The binder covers a long, mostly helical surface of the prevent-host-death protein from Pseudomonadota, where hydrophobic side chains lie among charged ones.

Target sequence: MSQTMSQKLARDSLGNAETFAGGVYVTKNGVAELFIQTAAERDAELREIQEERNINALFKLATLAKKEIEDGKGMTPDEARRKLREARK

Starting binder, a 93-residue miniprotein: HLSKKERQVISALVAGAAILLALKLGKIDEKEANKIIKQLEKNHGIKAKYIRIAIKPFASLGDTEDQLYQFFGKAMKKLGEDDVKSIIDAVFN

Folding the sequences together gives this model.
Amino acid sequence: MSQTMSQKLARDSLGNAETFAGGVYVTKNGVAELFIQTAAERDAELREIQEERNINALFKLATLAKKEIEDGKGMTPDEARRKLREARK
Amino acid sequence: HLSKKERQVISALVAGAAILLALKLGKIDEKEANKIIKQLEKNHGIKAKYIRIAIKPFASLGDTEDQLYQFFGKAMKKLGEDDVKSIIDAVFN
Repeated sequence: MSQTMSQKLARDSLGNAETFAGGVYVTKNGVAELFIQTAAERDAELREIQEERNINALFKLATLAKKEIEDGKGMTPDEARRKLREARK
Repeated sequence: HLSKKERQVISALVAGAAILLALKLGKIDEKEANKIIKQLEKNHGIKAKYIRIAIKPFASLGDTEDQLYQFFGKAMKKLGEDDVKSIIDAVFN
């Protein structure tokens, strides 16, 4: 669970990045209005998000390419087995 | 006409299907599969990340051995027979 602090404490702590390590919710009248974290943590988080998006994009491309190939003109599995086991003459 | 990325993805699909087939047949285990993926990246220029992702459509859809062989045959239309055979030989030989 992320830490919380008041606006006043957050303002007083801005010169000290390690105060915000792990992410801190800043409350106003008991309502969390800001989230402050170190820049290194934000950059790592963005890299993880981008990597997840890249993986998902590649998965979609692979799935579509697989379907496009399968929809192409057929070769029976036995024909494919024969071609792949065929010795050179 | 295939773009460079399209060729990478289709090559990765062929490699992924071949590895899945070899695993299904008991010809390799997962440790050997990881070694083969690295060798394919080194020797055939097929990105290891792409191969690992490309296995998933075959595994998640439960493709049978016959469906995998049919995929190889159809992939020959896109990549050419020599390229498909070369990738499969790298997995099985």

All structures and outcomes here are computed, and none has been confirmed by experiment. Each mutant is made from, and compared with, the working design, initially the starting binder. Residues belong to the binder unless marked as the target's.

## Mutant 1

Problem: What happens on changing Phe58 to Tyr in helix 3 and Lys74 to Phe in helix 4?

Solution: The mutant ranks far higher and becomes the working design. Position 58 moves from target Lys66 to Phe59, and position 74 from target Ile69 and Glu70 to Ala65 and Glu68. The whole binder shifts, rearranging helix 1's contacts, so the gain may reflect a better overall fit.

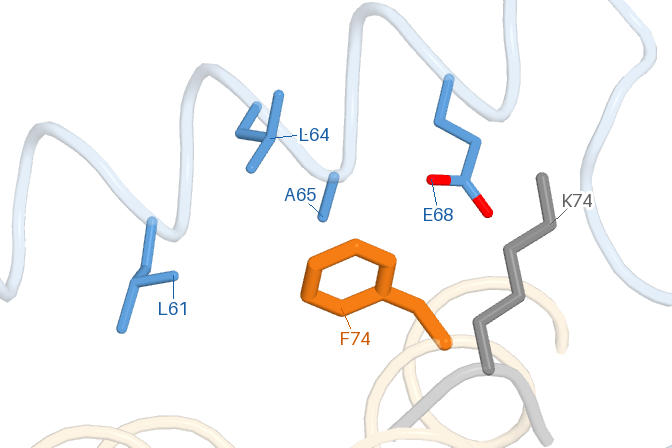
Lys74 to Phe near target Ala65 and Glu68, with the old binder laid onto the new pose (old side chain gray, new orange, target residues blue). The close-ups each come from a single predicted structure, whose polar contacts are dashed; some don't hold up in repeat predictions, and the text doesn't count them.

## Mutant 2

Problem: How do Leu61 to Phe, in helix 3, and Phe74 to Leu fare?

Solution: They rank lower. Phe61 reaches target Ala62, Thr63 and Lys66, where leucine only grazed the alanine. However, position 74 trades target Glu68 for Ile69, and binder Tyr58 and Lys77 lose their respective contacts with target Phe59 and Glu68. These losses may outweigh the added packing.

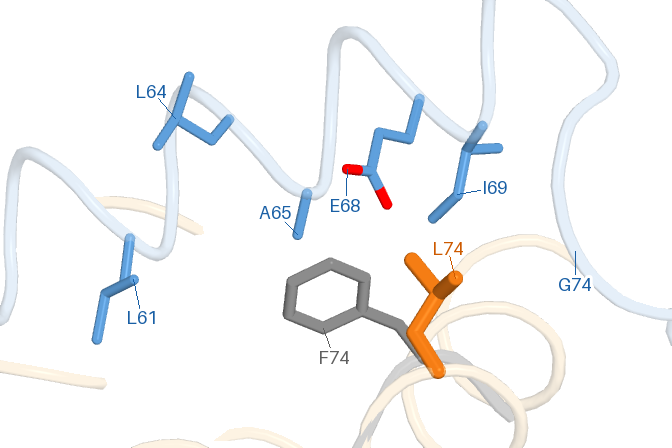
Phe74 to Leu beside target Ala65, Glu68 and Ile69.

## Mutant 3

Problem: What follows from Leu13 to Trp in helix 1 and Lys49 to His in helix 3?

Solution: Binding is predicted to weaken sharply. The bulky Trp13 keeps target Leu61 but exchanges target Leu58 for Ala62. Histidine, usually uncharged, offers target Glu51 a hydrogen bond in place of lysine's salt bridge. Either change could be responsible.

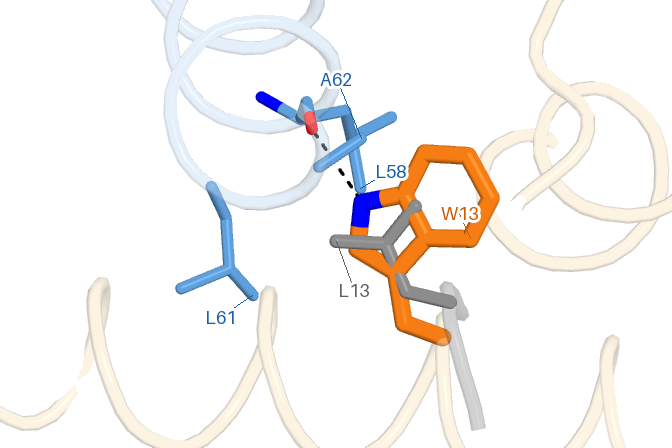
Leu13 to Trp with target Leu58, Leu61 and Ala62.

## Mutant 4

Problem: Where does Tyr69 to Gln with Phe74 to Leu, both in helix 4, rank?

Solution: Far lower, with no reliable model of the complex. Tyr69 had lain against target Pro77, Ala80, Arg81 and Leu84. Polar glutamine probably covers that largely hydrophobic patch poorly, although Leu74 may share the blame.

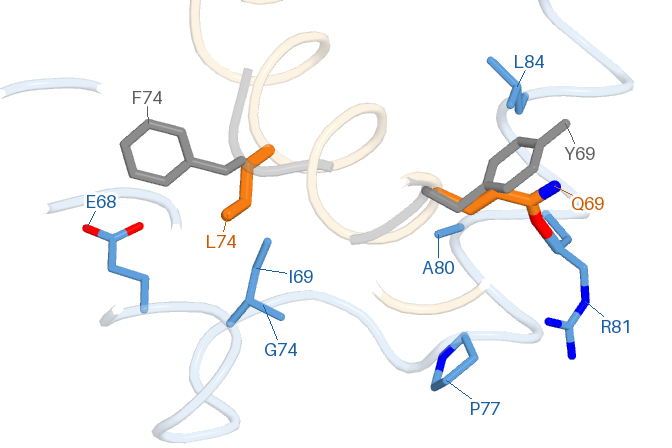
Tyr69 to Gln and Phe74 to Leu among target Glu68, Ile69, Pro77 and Leu84.

## Mutant 5

Problem: What do Tyr58 to Met and Tyr69 to Leu do?

Solution: The ranking barely moves, so the working design stays. Position 58 switches from target Phe59 to Ala62, while Leu69 retains target Pro77 and Arg81. Sizeable hydrophobic side chains apparently can stand in for these rings.

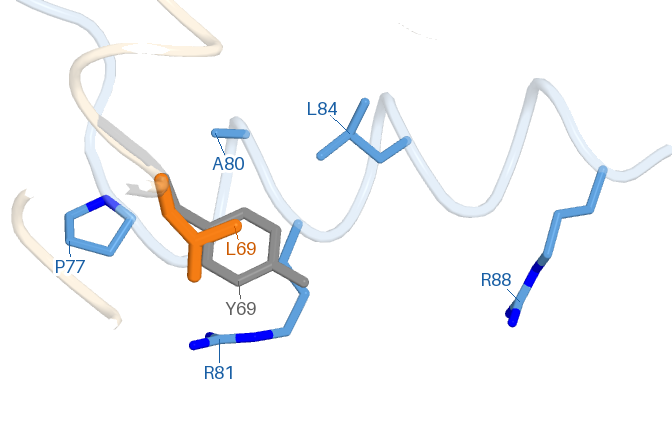
Tyr69 to Leu near target Pro77, Arg81 and Leu84.

## Mutant 6

Problem: What is the effect of Tyr69 to Ala with Glu81 to Pro in helix 5?

Solution: The pair is expected to hurt badly, and the binder cannot be placed confidently. Alanine is probably too short to span target Pro77 to Leu84. Proline removes the charge that paired with target Lys83 and may also disturb its own helix.

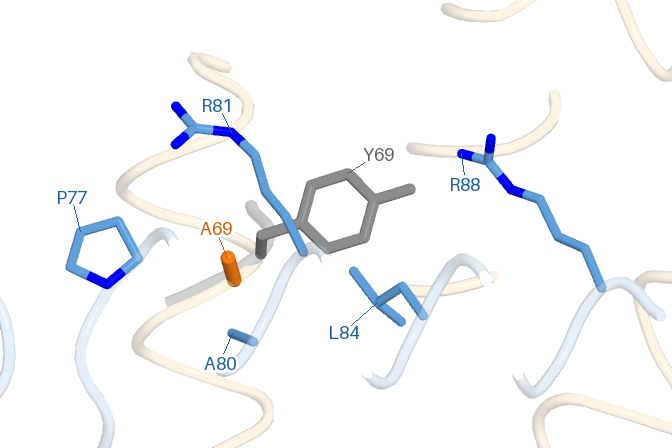
Tyr69 to Ala with target Pro77, Ala80, Arg81 and Leu84.

## Mutant 7

Problem: How do Tyr50 to Ala, in helix 3, and Phe74 to Asp compare with the working design?

Solution: They rank much lower, leaving the binding mode uncertain. Alanine gives up Tyr50's hydrogen bonds to target Glu51 and Asn54 and its ring against target Leu58. Asp74 would bring a negative charge near target Glu68. Both are plausible costs.

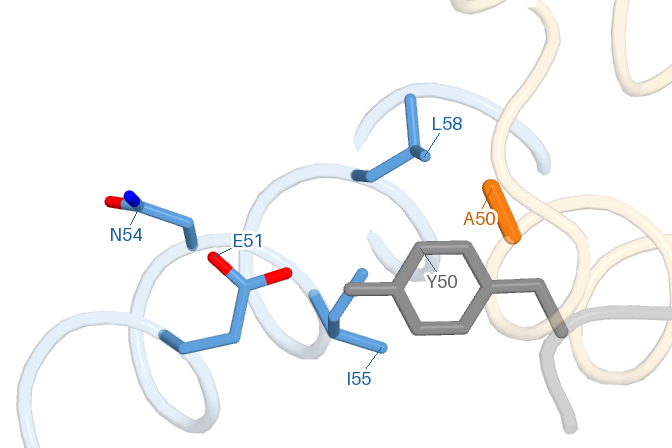
Tyr50 to Ala beside target Glu51, Asn54 and Leu58.

## Mutant 8

Problem: What comes of Phe74 to Arg with Lys85 to Leu in helix 5?

Solution: Predicted binding weakens greatly, and no dependable pose emerges. Leucine cannot replace Lys85's hydrogen bond to the backbone of target Lys83, while arginine may fit poorly where Phe74 met target Ala65 and Glu68. Their effects cannot be separated.

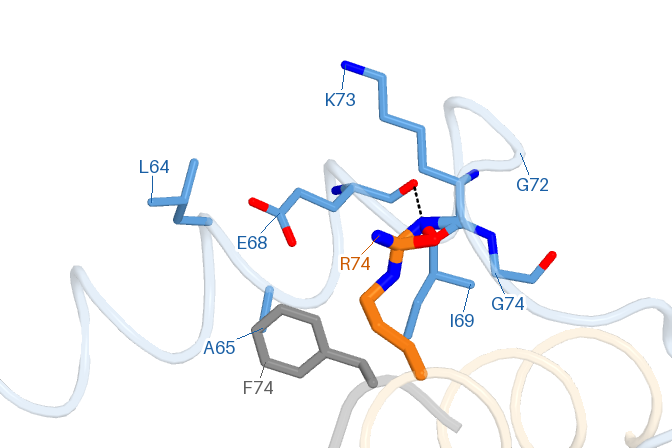
Phe74 to Arg near target Ala65, Glu68 and Ile69.

## Mutant 9

Problem: How does Phe74 to Leu fare alongside Lys85 to Gln?

Solution: This mutant ranks lower. Gln85 still finds a backbone hydrogen bond, now to target Arg85. As in mutant 2, Leu74 leaves target Glu68 for Ile69, and binder Lys77 loses its salt bridge. The repetition casts suspicion on Leu74 without isolating it.

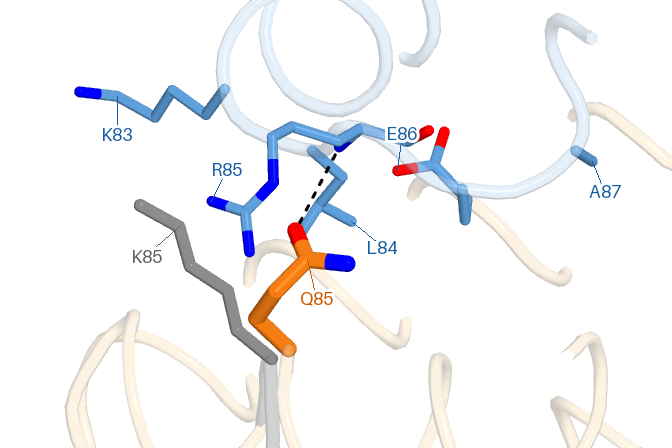
Lys85 to Gln with target Lys83, Leu84 and Arg85.

## Mutant 10

Problem: What results from Lys5 to Asp in helix 1 and Ile53 to Lys in helix 3?

Solution: The rank is about the same, and the pair is set aside. Asp5 stays against target Gln50 and adds a hydrogen bond to target Asn54. Lys53 keeps target Ile55 but loses target Leu58 and Phe59. Gain and loss may cancel, or both may be small.

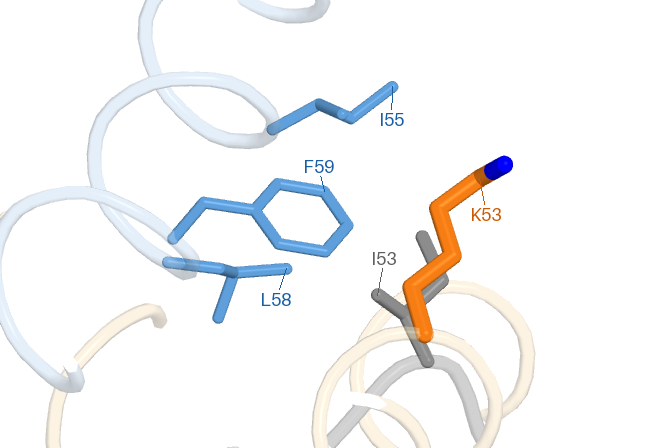
Ile53 to Lys beside target Ile55, Leu58 and Phe59.

## Mutant 11

Problem: Where does Pro57 to Ile, in helix 3, with Phe74 to Lys rank?

Solution: Higher, and both mutations enter the working design. Proline made no consistent contact, whereas Ile57 rests on hydrophobic target Leu58 and Phe59 and may suit the helix better. The restored Lys74 lies along target Ala65 and Ile69 and forms a salt bridge with target Glu68, which it lacked in the starting pose. Either mutation could supply the gain.

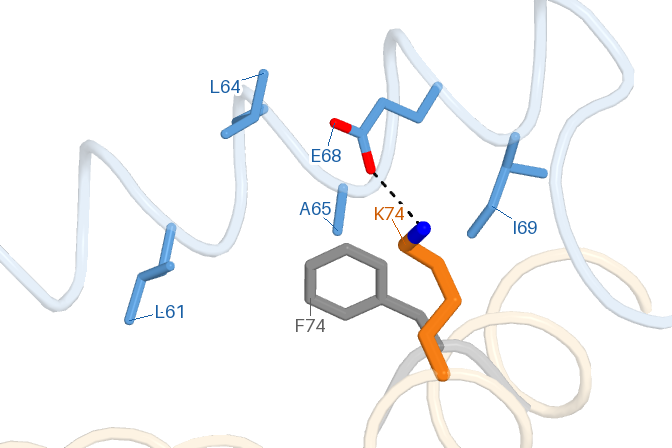
Phe74 to Lys near target Ala65, Glu68 and Ile69.

## Mutant 12

Problem: What happens when Lys5 to Asp accompanies Lys85 to Ser?

Solution: Binding is predicted to strengthen, and both are carried forward. Asp5 again hydrogen-bonds to target Asn54. Ser85 gives up target Lys83 and Leu84 but keeps target Ala87, and binder Asp89 settles against target Arg88. Removing a lysine near this basic stretch may help, though the credit cannot be divided.

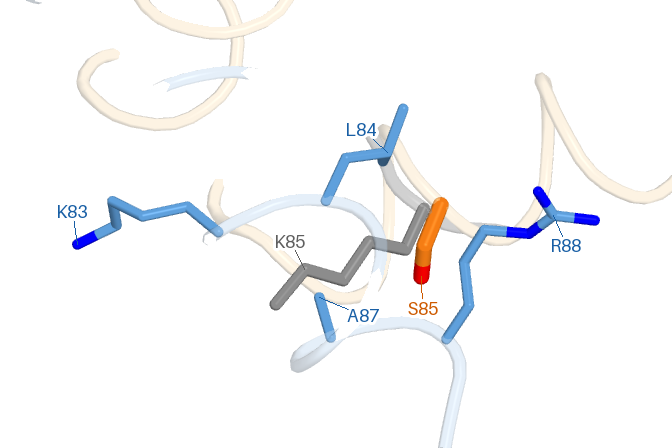
Lys85 to Ser with target Lys83, Ala87 and Arg88.

## Mutant 13

Problem: What do Gln70 to Met in helix 4 and Asp89 to Glu in helix 5 do?

Solution: They leave the rank essentially unchanged and are not kept. Met70 loses the hydrogen bond to the backbone of target Met75 but still touches target Ile69 and Pro77. Glu89 preserves the salt bridge to target Arg88.

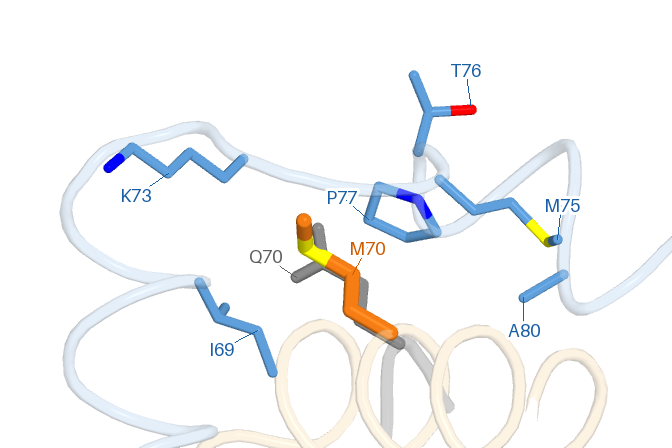
Gln70 to Met among target Ile69, Met75 and Pro77.

## Mutant 14

Problem: How do Leu61 to Val and Glu81 to Asp fare?

Solution: They rank about level with the working design, which stands. Val61 loses target Ala62, but its hydrogen bond to target Lys66 uses the binder's backbone and survives. Asp81 still pairs with target Lys83. Shorter side chains of the same character seem tolerated.

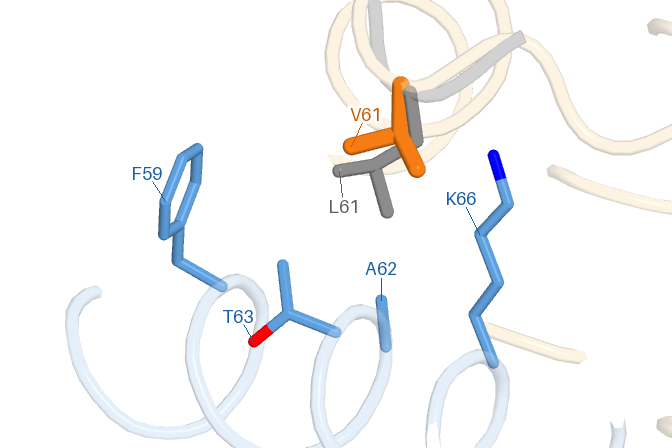
Leu61 to Val beside target Ala62 and Lys66.

## Mutant 15

Problem: What follows from Ile57 to Gly with Ser85 to Leu?

Solution: These are expected to hurt severely, and the modelled complex is unreliable. Glycine removes the side chain covering target Leu58 and Phe59 and may loosen helix 3. Leu85, replacing a small polar neighbor of target Ala87, also appeared in mutant 8, so both mutations are suspect.

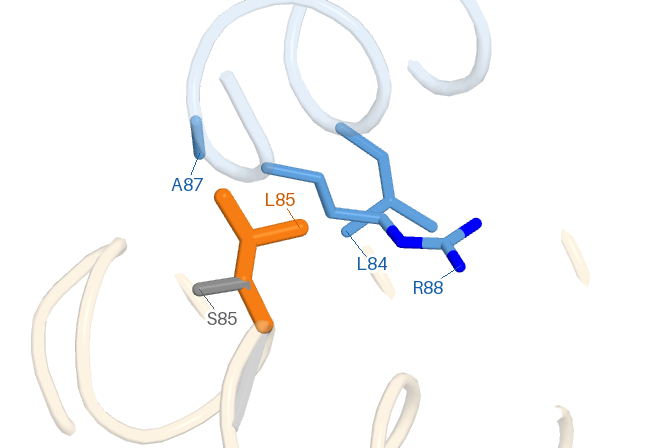
Ser85 to Leu near target Leu84, Ala87 and Arg88, with the mutant laid onto the earlier design's pose.

## Mutant 16

Problem: What is the effect of Gln67 to Arg, in helix 4, with Ser85 to Gln?

Solution: Little change in binding is predicted, and neither is adopted. Gln67 hardly reached the target, whereas Arg67 forms a salt bridge with target Glu70. Gln85 again bonds to the backbone of target Arg85. Binder Asp63 loses its salt bridge to target Lys66, perhaps offsetting these gains.

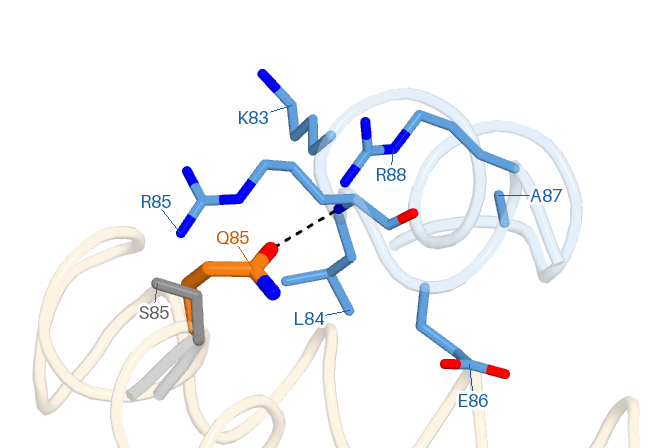
Ser85 to Gln with target Leu84, Arg85 and Ala87.

## Mutant 17

Problem: Where do Asp66 to Met and Gln70 to Phe, both in helix 4, rank?

Solution: They rank lower. Met66 keeps target Pro77 but forfeits the salt bridge to target Arg81. Phe70 loses target Thr76 and Pro77 and the bond to target Met75. Mutant 13 tolerated losing that bond, so the missing charge or the ring's bulk is the likelier cause.

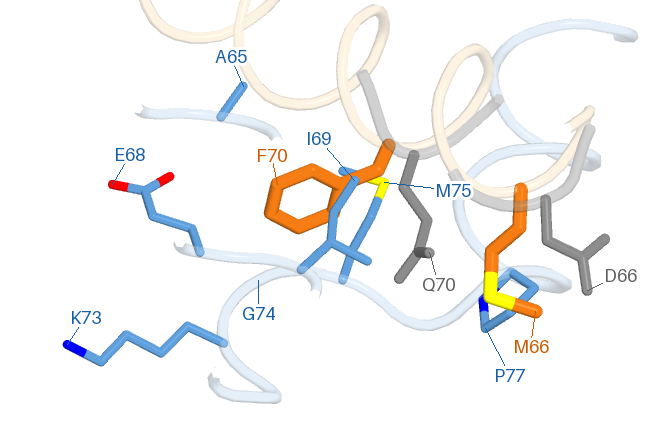
Gln70 to Phe and Asp66 to Met among target Ile69, Met75 and Pro77.

## What the target wants

The best design is mutant 12, which ranks far higher than the start and has a confidently predicted interface. It carries Lys5 to Asp, Pro57 to Ile, Phe58 to Tyr and Lys85 to Ser.

Final sequence: HLSKDERQVISALVAGAAILLALKLGKIDEKEANKIIKQLEKNHGIKAKYIRIAIKIYASLGDTEDQLYQFFGKAMKKLGEDDVSSIIDAVFN

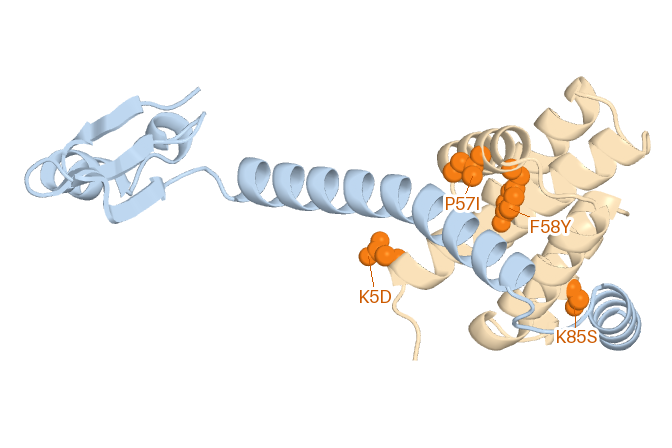
The final complex, with the target pale blue, the binder pale orange and side chains that differ from the start as orange spheres.

Because the mutations came in pairs, preferences at single positions are inferences. The predictions favor hydrophobic cover for target Leu58, Phe59, Leu61 and Ala62, supplied by binder Leu13, Tyr50, Ile57 and Tyr58. They also favor a large hydrophobic side chain, tyrosine or leucine, at binder position 69.

Around this packing, the favored designs match charges: binder Lys49 with target Glu51, binder Asp66 with target Arg81, and binder Lys74 with target Glu68, although phenylalanine also serves at 74. Either acid suits binder positions 81 and 89, and small polar residues suit 5 and 85.

The predictions argue against mutants with alanine at binder position 50, glycine at 57, alanine or glutamine at 69, large rings at 13 or 70, leucine at 85, or leucine, aspartate or arginine at 74.